How does a small protein grip a surface crowded with negative charge? The site here, on the flagellar protein FliJ from Streptococcus equi, is mostly helical and rich in glutamate, with glutamines, histidines, arginines and a few nonpolar residues mixed in. Carboxylates are comfortable in water, so a binder that covers them has to offer something in return. Ours is a nanobody of 121 residues, with three binding loops (CDR1, CDR2 and CDR3) on a supporting framework.

Target sequence: MTALEKIRTAIRQKEEELEEQQEHYHQERLQMAAAHDELRGNYNQLQQLYASSYQAVSSYLRHYDASLITDQYTVLTRLIDDYQHRTEQCYHEQGRKMSQQEEAIDHHYRSQRQAIEKDITALRRQWREG

Starting nanobody: QVQLVESGGGLVQAGGSLRLSCAASGFTISNSRGAWYRQAPGKEREWVAAIRGISGKTRYADSVKGRFTISRDNAKNTVYLQMNSLKPEDTAVYYCNVRKLGFLGRREDYWGQGTQVTVSA

Modelled complex:
């Protein structure tokens, strides 16, 4: 294999590596988008559950003497409030982690792409000068 | 444990055909790049063919284009190289390579031990 044939082969191999990294990057972005949608969907479902639970508590206790149910209403609604608060904390923590992963994915891809493109540029210069 | 086992090599007359197999164990090849390389005595190892992990797009070295076909059977976890119209210059040890891209594009390459292909005039 001649020196020029070796340079041409190296360029082709670097171009293949670039396309592989791009395909993988798009797959990672699709997986992150799906994870965001799932997290948002789970959050929305829990908020609907909490709203229904408040309505159920209110409806159930309307059939009793107000003086006897005030403590029960307070306990039950505080329980629902506690779950809602925990849900908010989890949603924000998971969202933060996902944003950090997206930034890492984007940064690493940009760095790899730049390094491969620099290698291709250097090889193409060698090809022209040879 | 990850392992690649090549098979299908041997002695064949010019103009003949061989099919090389590369069976993977310890991981799934469906999203992995498959490739074949070869090394003739006294020469550097050279790339022959590749199949992309995600798209399945195939590429071939100019010296084998139109004669060799790379393929992948995900159900058998195996990469193949169909070699037709063999020439004496195709004589080499053929190596299977599987490349897996993990999180952040981290590259892991796996190699088989090689299989001898000898093409007599």
């Amino acid at each position: 294999m001649t020196a020029l044939e070796k340079i041409r082969t190296a360029i082709r191999q670097k171009e293949e590596e670039l396309e592989e990294q791009q395909e993988h990057y798009h797959q990672e972005r699709l997986q992150m988008a799906a994870a965001h949608d799932e997290l948002r969907g789970n959050y929305n479902q829990l908020q609907q559950l909490y709203a229904s639970s408040y309505q159920a508590v209110s409806s159930y206790l309307r059939h009793y003497d107000a003086s006897l149910i005030t403590d029960q209403y307070t306990v039950l609604t505080r329980l629902i409030d506690d779950y809602q608060h925990r849900t908010e904390q989890c949603y924000h923590e998971q969202g933060r982690k996902m944003s950090q992963q997206e930034e890492a994915i984007d940064h690493h891809y940009r760095s790899q792409r730049q390094a491969i493109e620099k290698d291709i540029t250097a090889l193409r210069r060698q090809w022209r000068e040879g | 444990q990850v392992q690649l086992v090549e098979s299908g090599g041997g002695l064949v007359q010019a103009g003949g055909s061989l099919r090389l197999s590369c069976a993977a164990s310890g991981f799934t090849i469906s999203n992995s790049r498959g490739a074949w390389y070869r090394q003739a005595p006294g020469k550097e190892r050279e790339w022959v063919a590749a199949i992309r992990g995600i798209s399945g797009k195939t590429r071939y070295a100019d010296s084998v284009k139109g004669r060799f076909t790379i393929s992948r059977d995900n159900a058998k976890n195996t990469v193949y190289l169909q070699m037709n119209s063999l020439k004496p210059e195709d004589t080499a040890v053929y190596y299977c390579n599987v490349r897996k891209l993990g999180f952040l594009g981290r590259r892991e390459d796996y190699w088989g031990q090689g299989t001898q292909v000898t093409v007599s005039a």

The structures are all computed, so every effect on binding described here is a prediction and not a measurement. Residues are numbered sequentially along each chain, without an antibody numbering scheme. Replacements are always in the nanobody, and each candidate is built from and compared with the parent, the best design up to that point.

Q: What happens with R52S in CDR2 and G105P in CDR3?

A: The result is a predicted loss, and the starting design remains the parent. Its Arg52 forms salt bridges with target Glu16, Glu19 and Glu23, while Gly105 only grazes the target. Serine lacks arginine's charge and reach, and proline restricts the backbone. Either could matter, but the candidate cannot be placed reliably enough to show new contacts.

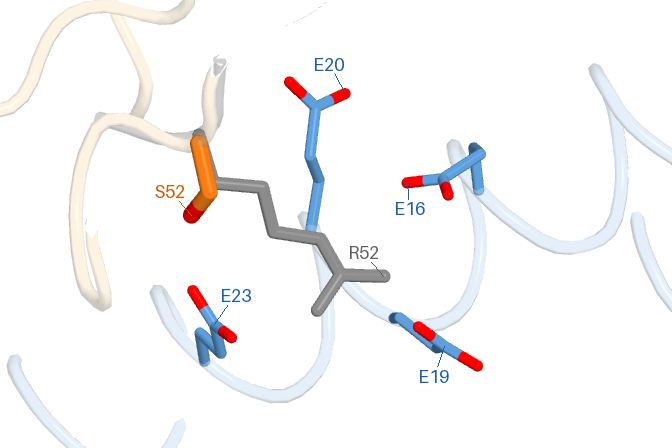
R52S laid onto the parent's pose near target Glu16, Glu19, Glu20 and Glu23, with the old side chain gray, the new one orange and target residues blue. Only one of the repeated predictions is pictured each time, with dashes for its possible hydrogen bonds; a bond that most other predictions lack is treated as absent in the text.

Q: How do I54N and R59Y, both in CDR2, fare?

A: They bring a predicted gain and form the new parent. Asn54 has less contact with target Glu23 and Gln27 than isoleucine had. Tyr59 gives up arginine's salt bridge to target Glu16, but lies against Glu16 and Glu19 and hydrogen-bonds to the latter. The nanobody's Arg33 now pairs with Glu16, and its Trp47 meets target Thr9, although its Glu44 and Arg52 lose bridges to target Lys6 and Glu19, respectively. A ring may suit the glutamates' carbon stems, but the two replacements share the credit.

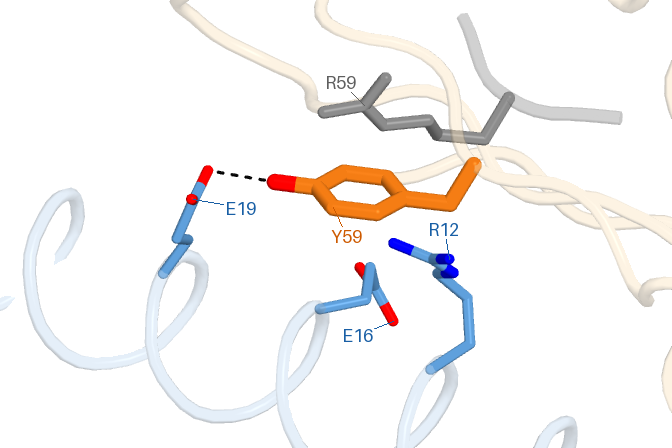
R59Y beside target Arg12, Glu16 and Glu19.

Q: What about R33K in CDR1 with L104Y in CDR3?

A: A large predicted loss follows, so neither is kept. In the parent, Arg33 bridges to target Glu16. Leu104 nestles against target Ala104, Ile105 and His108, and its backbone hydrogen-bonds to Glu28 and His108. Lysine keeps the charge with a different geometry, and tyrosine may be too bulky for leucine's spot. With no dependable model of the complex, both remain guesses.

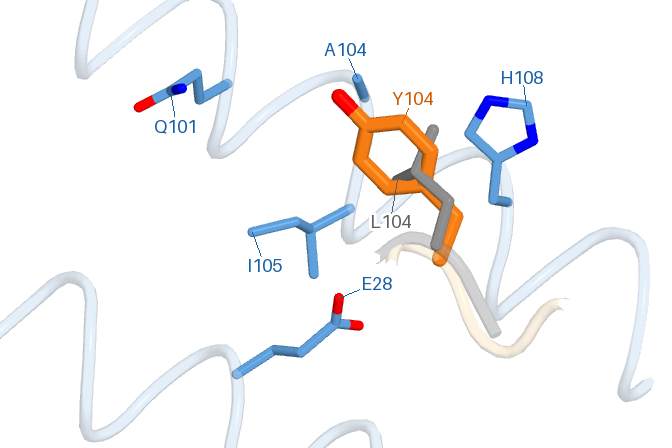
L104Y among target Glu28, Gln101, Ala104, Ile105 and His108.

Q: Where does the CDR2 pair R52Q and Y59I lead?

A: It leads to a predicted loss, and the parent stays. Gln52 hydrogen-bonds to target Glu19 but cannot reproduce arginine's salt bridges with Glu16 and Glu23. Ile59 still touches target Glu16, while tyrosine's contact and hydrogen bond with Glu19 disappear. New contacts elsewhere, including a backbone hydrogen bond from the nanobody's Tyr60 to target Arg12, apparently do not compensate.

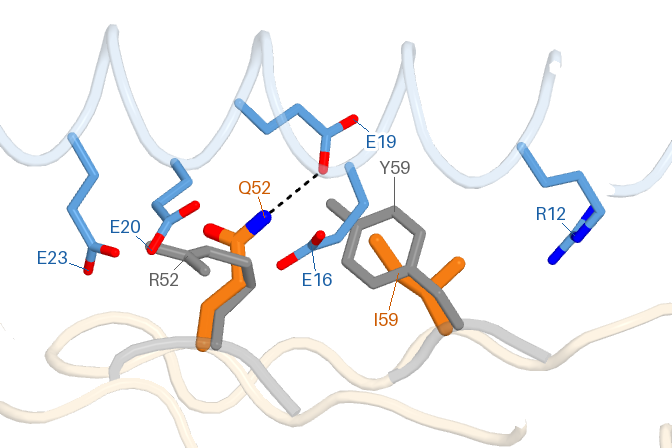
R52Q and Y59I with target Arg12, Glu16, Glu19, Glu20 and Glu23.

Q: What comes of R52A and S55R in CDR2, plus L104I and G105D in CDR3?

A: The predicted loss is large, and all four are dropped. The model finds no convincing arrangement for the pair of proteins. Alanine removes the charge of Arg52, arginine displaces a serine that hydrogen-bonds to target Glu23, and isoleucine reshapes the contact with target Ala104, Ile105 and His108. Aspartate also brings negative charge toward an acidic surface. No single cause can be picked out.

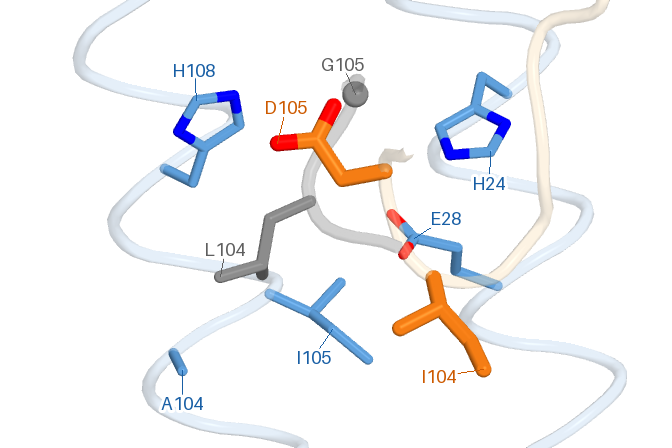
L104I and G105D laid onto the parent's pose near target His24, Glu28, Ala104, Ile105 and His108.

Q: How does CDR2 respond to A50G and S55M?

A: This candidate shows a large predicted loss and is set aside. The parent's Ala50 rests against target Glu16, and its Ser55 hydrogen-bonds to Glu23. Glycine removes the methyl group and loosens the backbone, while methionine has no hydroxyl to offer. Both are plausible costs, though the candidate's position is too uncertain to check them.

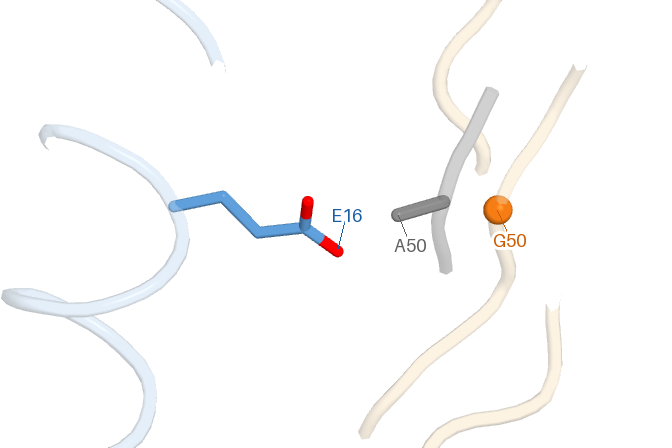
A50G next to target Glu16.

Q: What is the effect of S55T in CDR2 with G102Y in CDR3?

A: The outcome is a predicted loss, leaving the parent unchanged. Threonine keeps a hydroxyl, yet Thr55 only brushes target Glu23 and loses serine's hydrogen bond. Tyr102 retains glycine's backbone hydrogen bond to target His24. The nanobody's Tyr37 and Phe103 gain contacts with target Gln13 and Gln101, respectively. The missing hydrogen bond may contribute, but the new ring could also be responsible.

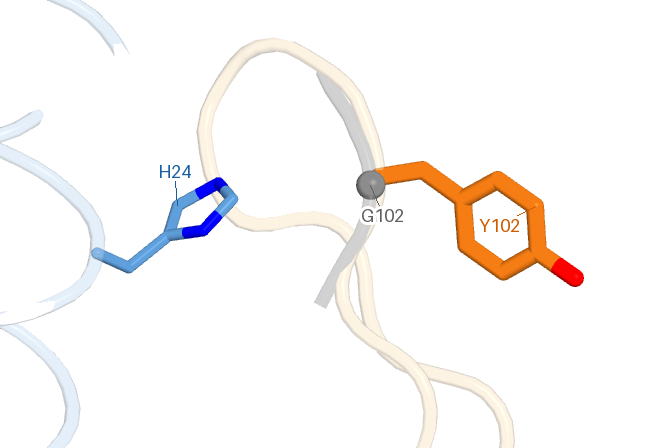
G102Y next to target His24.

Q: And S55R in CDR2 alongside G105L in CDR3?

A: Predicted binding is about level, and the parent is retained. Arg55 finds no lasting partner, so serine's hydrogen bond to target Glu23 goes unreplaced. Leu105 settles against target Gln21, His24, His108 and Gln112, reaching much more than glycine did. The nanobody's Arg52 regains its bridge to target Glu19, while its Leu104 loses the backbone bond to Glu28. These effects may cancel. Even on an acidic surface, an added arginine does not necessarily find a carboxylate.

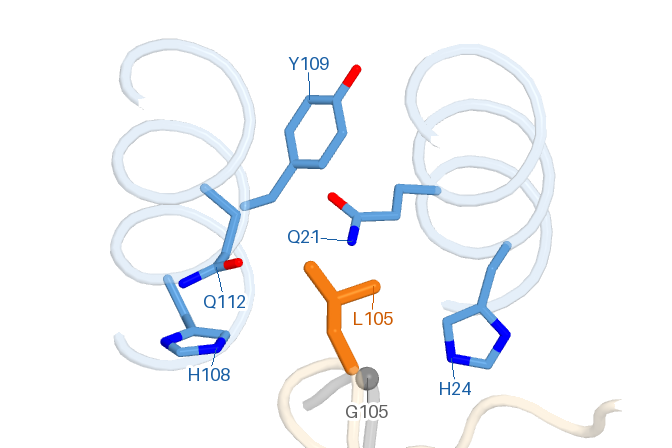
G105L among target Gln21, His24, His108, Tyr109 and Gln112.

Q: What does G102L do on its own in CDR3?

A: It makes essentially no predicted difference and is not adopted here. Leucine keeps glycine's hydrogen bond to target His24, which makes sense because that bond uses the backbone. Other contacts shuffle: the nanobody's Arg52 gains a bridge to target Glu20, and its Tyr59 loses some contact with Glu19. The position evidently has room for a side chain.

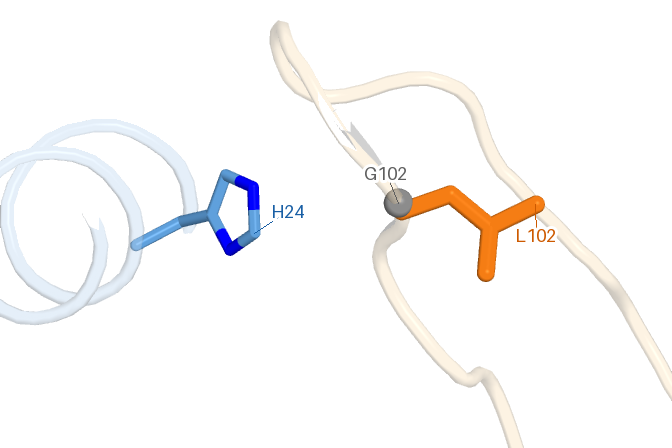
G102L next to target His24.

Q: One residue earlier in CDR3, how does L101I perform?

A: It gives a predicted loss, so Leu101 stays. Both side chains lie against target Glu20 and His24, and the contacts therefore do not explain the result. Isoleucine branches closer to the backbone, which might alter the fit or the loop's preferred shape.

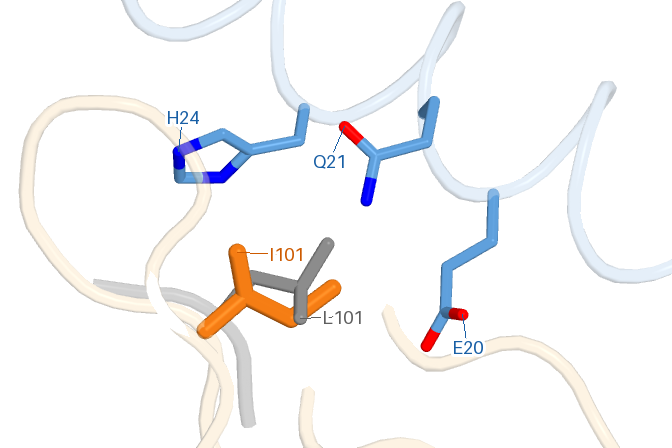
L101I with target Glu20, Gln21 and His24.

Q: What follows from S32H in CDR1 with G102L, G105S and E108V in CDR3?

A: Together they yield a predicted gain, and all four enter the parent. Where glycine hardly reached the target, Ser105 hydrogen-bonds to Gln21 and sits against His108. Leu102 keeps the backbone bond to target His24, and the nanobody's Arg52 adds a bridge to Glu20. Nanobody positions 32 and 108 make no persistent contact before or after, although removing Glu108 could ease repulsion from the acidic target. Ser105 is an appealing explanation, but it is not tested alone.

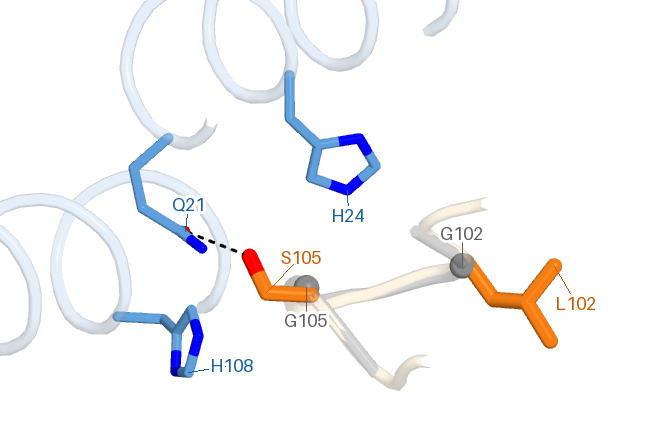
G105S and G102L with target Gln21, His24 and His108.

Q: What does G53P do to CDR2?

A: A predicted gain makes this candidate the parent. Like glycine, Pro53 only skims target Glu23. The neighboring Arg52 gains contact with target Glu19, and framework Asp62 with Glu5. Meanwhile, the nanobody's Ser55 and Leu104 lose backbone bonds to target Glu23 and Glu28, respectively, and Leu104 leaves target Ile105. That mixed exchange does not clearly explain the gain. Proline may stiffen the loop in a shape suited to binding.

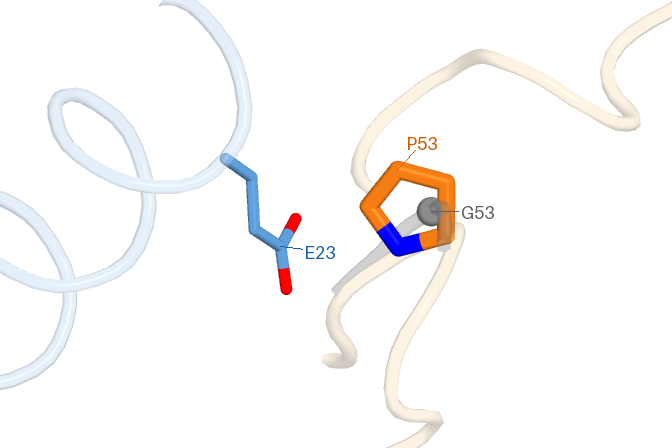
G53P next to target Glu23.

Q: How does Y59L fare in CDR2?

A: This single replacement causes a large predicted loss and is discarded. Tyr59 lies across target Glu15 and Glu16 and hydrogen-bonds to Glu19, whereas leucine reaches only Glu16. The effect spreads: the nanobody's Trp47 leaves target Thr9, and its Arg52 loses contact with Glu16 and the bridge to Glu20. A new bridge from its Asp62 to target Arg12 seems little compensation.

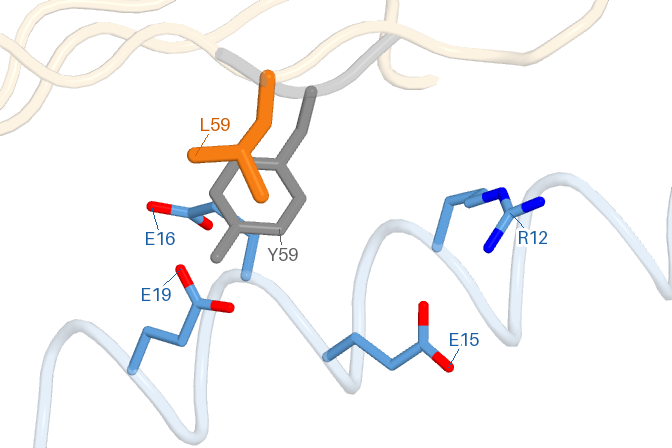
Y59L with target Arg12, Glu15, Glu16 and Glu19.

Q: What about Y59F at the same position?

A: Predicted binding is roughly unchanged, and the parent keeps tyrosine. Phenylalanine cannot make the hydrogen bond to target Glu19, but its ring lies against Glu15, Glu16 and Glu19. Set beside the leucine result, this suggests that the broad, flat ring matters more than the hydroxyl. Glutamates have carbon stems as well as charged tips, and a ring can cover them.

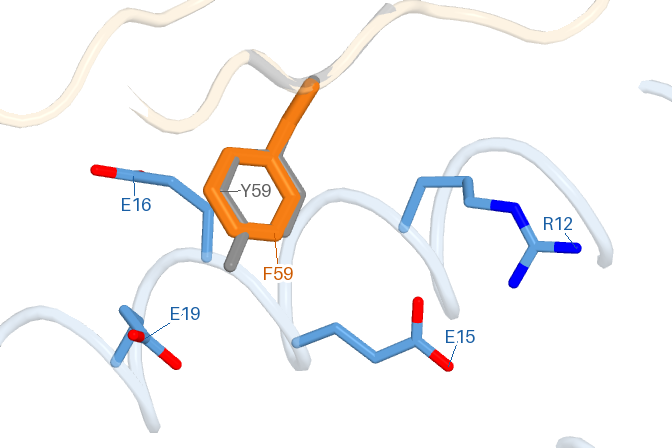
Y59F with target Arg12, Glu15, Glu16 and Glu19.

Q: What happens with R52Y in CDR2 and R99Y, L102A and S105A in CDR3?

A: The candidate suffers a large predicted loss and is not kept. In the parent, Arg52 bridges to target Glu16, Glu20 and Glu23, Arg99 bridges to Glu20, and Ser105 hydrogen-bonds to Gln21 and His108. The new side chains lack those charges and the serine hydroxyl, though Ala102 could in principle keep its backbone bond to target His24. Lost charge pairing is a likely contributor, but there is no trustworthy bound structure to confirm it.

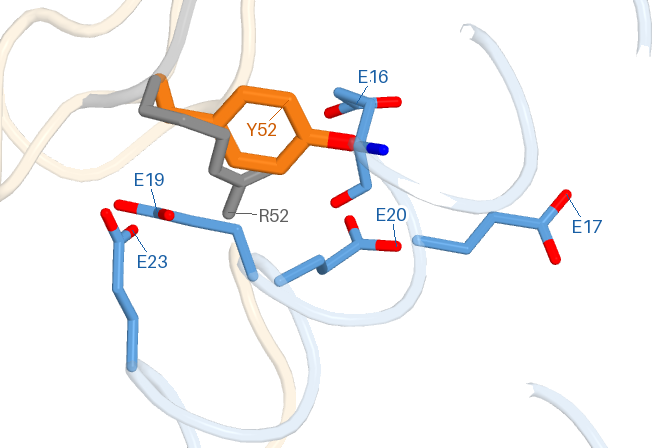
R52Y laid onto the parent's pose near target Glu16, Glu17, Glu19, Glu20 and Glu23.

Q: How about K57E and Y59F in CDR2, with R99Y and F103Y in CDR3?

A: These produce a large predicted loss, and the parent stands. The candidate's placement is unreliable. K57E puts a negative charge where lysine grazed target Glu19, R99Y removes the bridge to Glu20, and F103Y adds a hydroxyl to the ring touching target Ile105. Since Y59F alone is tolerated, suspicion falls on the others, particularly the charge changes.

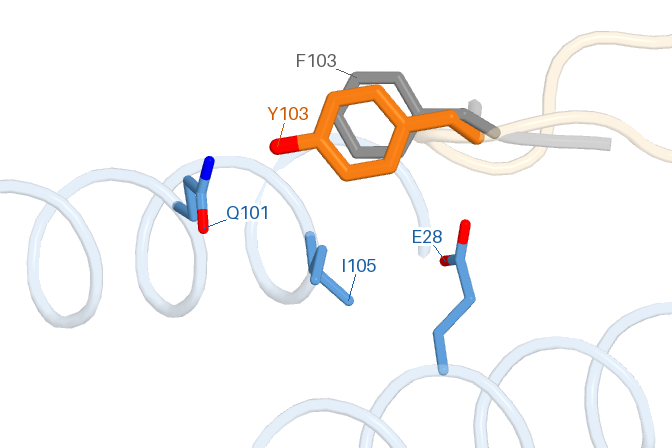
F103Y with target Glu28, Gln101 and Ile105.

Q: What results from R33T in CDR1 with F103Y in CDR3?

A: There is no clear predicted change, so neither is carried forward. Tyr103 touches target Ile105 just as phenylalanine does. Thr33 loses arginine's bridge to target Glu16 and only brushes Glu16 and Glu20. The nanobody's Arg99 picks up a bridge to Glu16, perhaps covering the gap, while its Arg52 loses the one to Glu20. Arginine at position 33 thus looks dispensable in this setting.

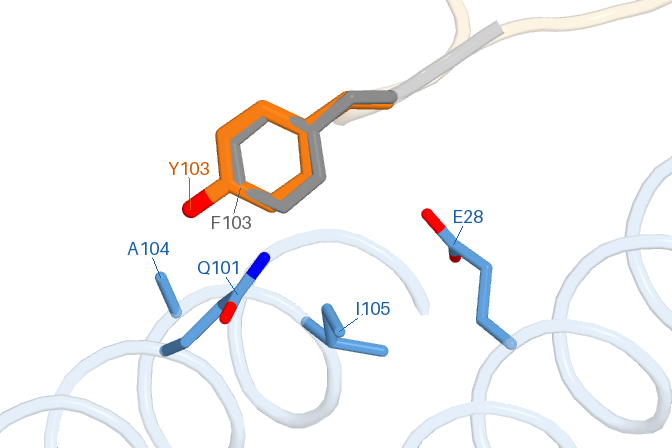
F103Y with target Glu28, Gln101, Ala104 and Ile105.

The best design overall is the parent established by G53P, which carries S32H, G53P, I54N, R59Y, G102L, G105S and E108V. It shows a large predicted gain over the start, with moderate confidence in the modeled interface.

Final nanobody: QVQLVESGGGLVQAGGSLRLSCAASGFTISNHRGAWYRQAPGKEREWVAAIRPNSGKTYYADSVKGRFTISRDNAKNTVYLQMNSLKPEDTAVYYCNVRKLLFLSRRVDYWGQGTQVTVSA

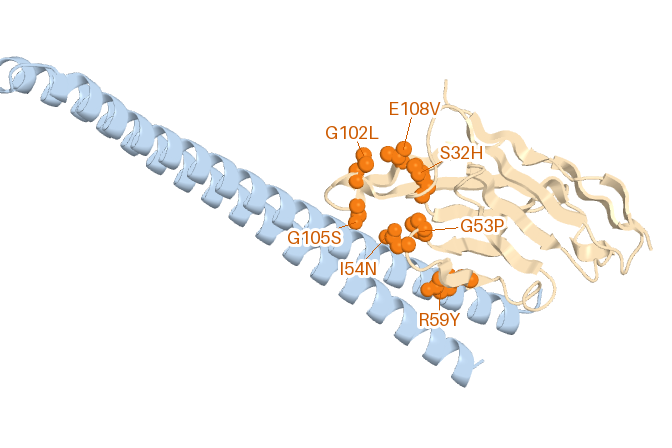
The whole final complex, with the target pale blue, the nanobody pale orange and the side chains that differ from the start as orange spheres.

For this target, the predictions favor positive charge placed where it can pair with glutamates: nanobody Arg52 against target Glu16, Glu20 and Glu23, and Arg99 against Glu20. Every candidate replacing either does worse, though always with other changes present. They also favor an aromatic ring at nanobody position 59, tyrosine or phenylalanine, over target Glu15 and Glu16, and proline at position 53.

In CDR3, the favored arrangement has Leu101 against target Glu20 and His24, an aromatic residue at 103 against target Ile105, and Leu104 against target Ala104 and His108. Nanobody position 102 binds through its backbone and accepts glycine or leucine. Small hydroxyl groups complete the modeled interface, with Ser55 bonding to target Glu19 and Glu23, and Ser105 to target Gln21 and His108.

The clearest things to avoid are leucine at nanobody position 59 and isoleucine at 101, each a predicted loss on its own. More tentatively, the predictions argue against stripping the central arginines or adding acidic side chains near the target's glutamates.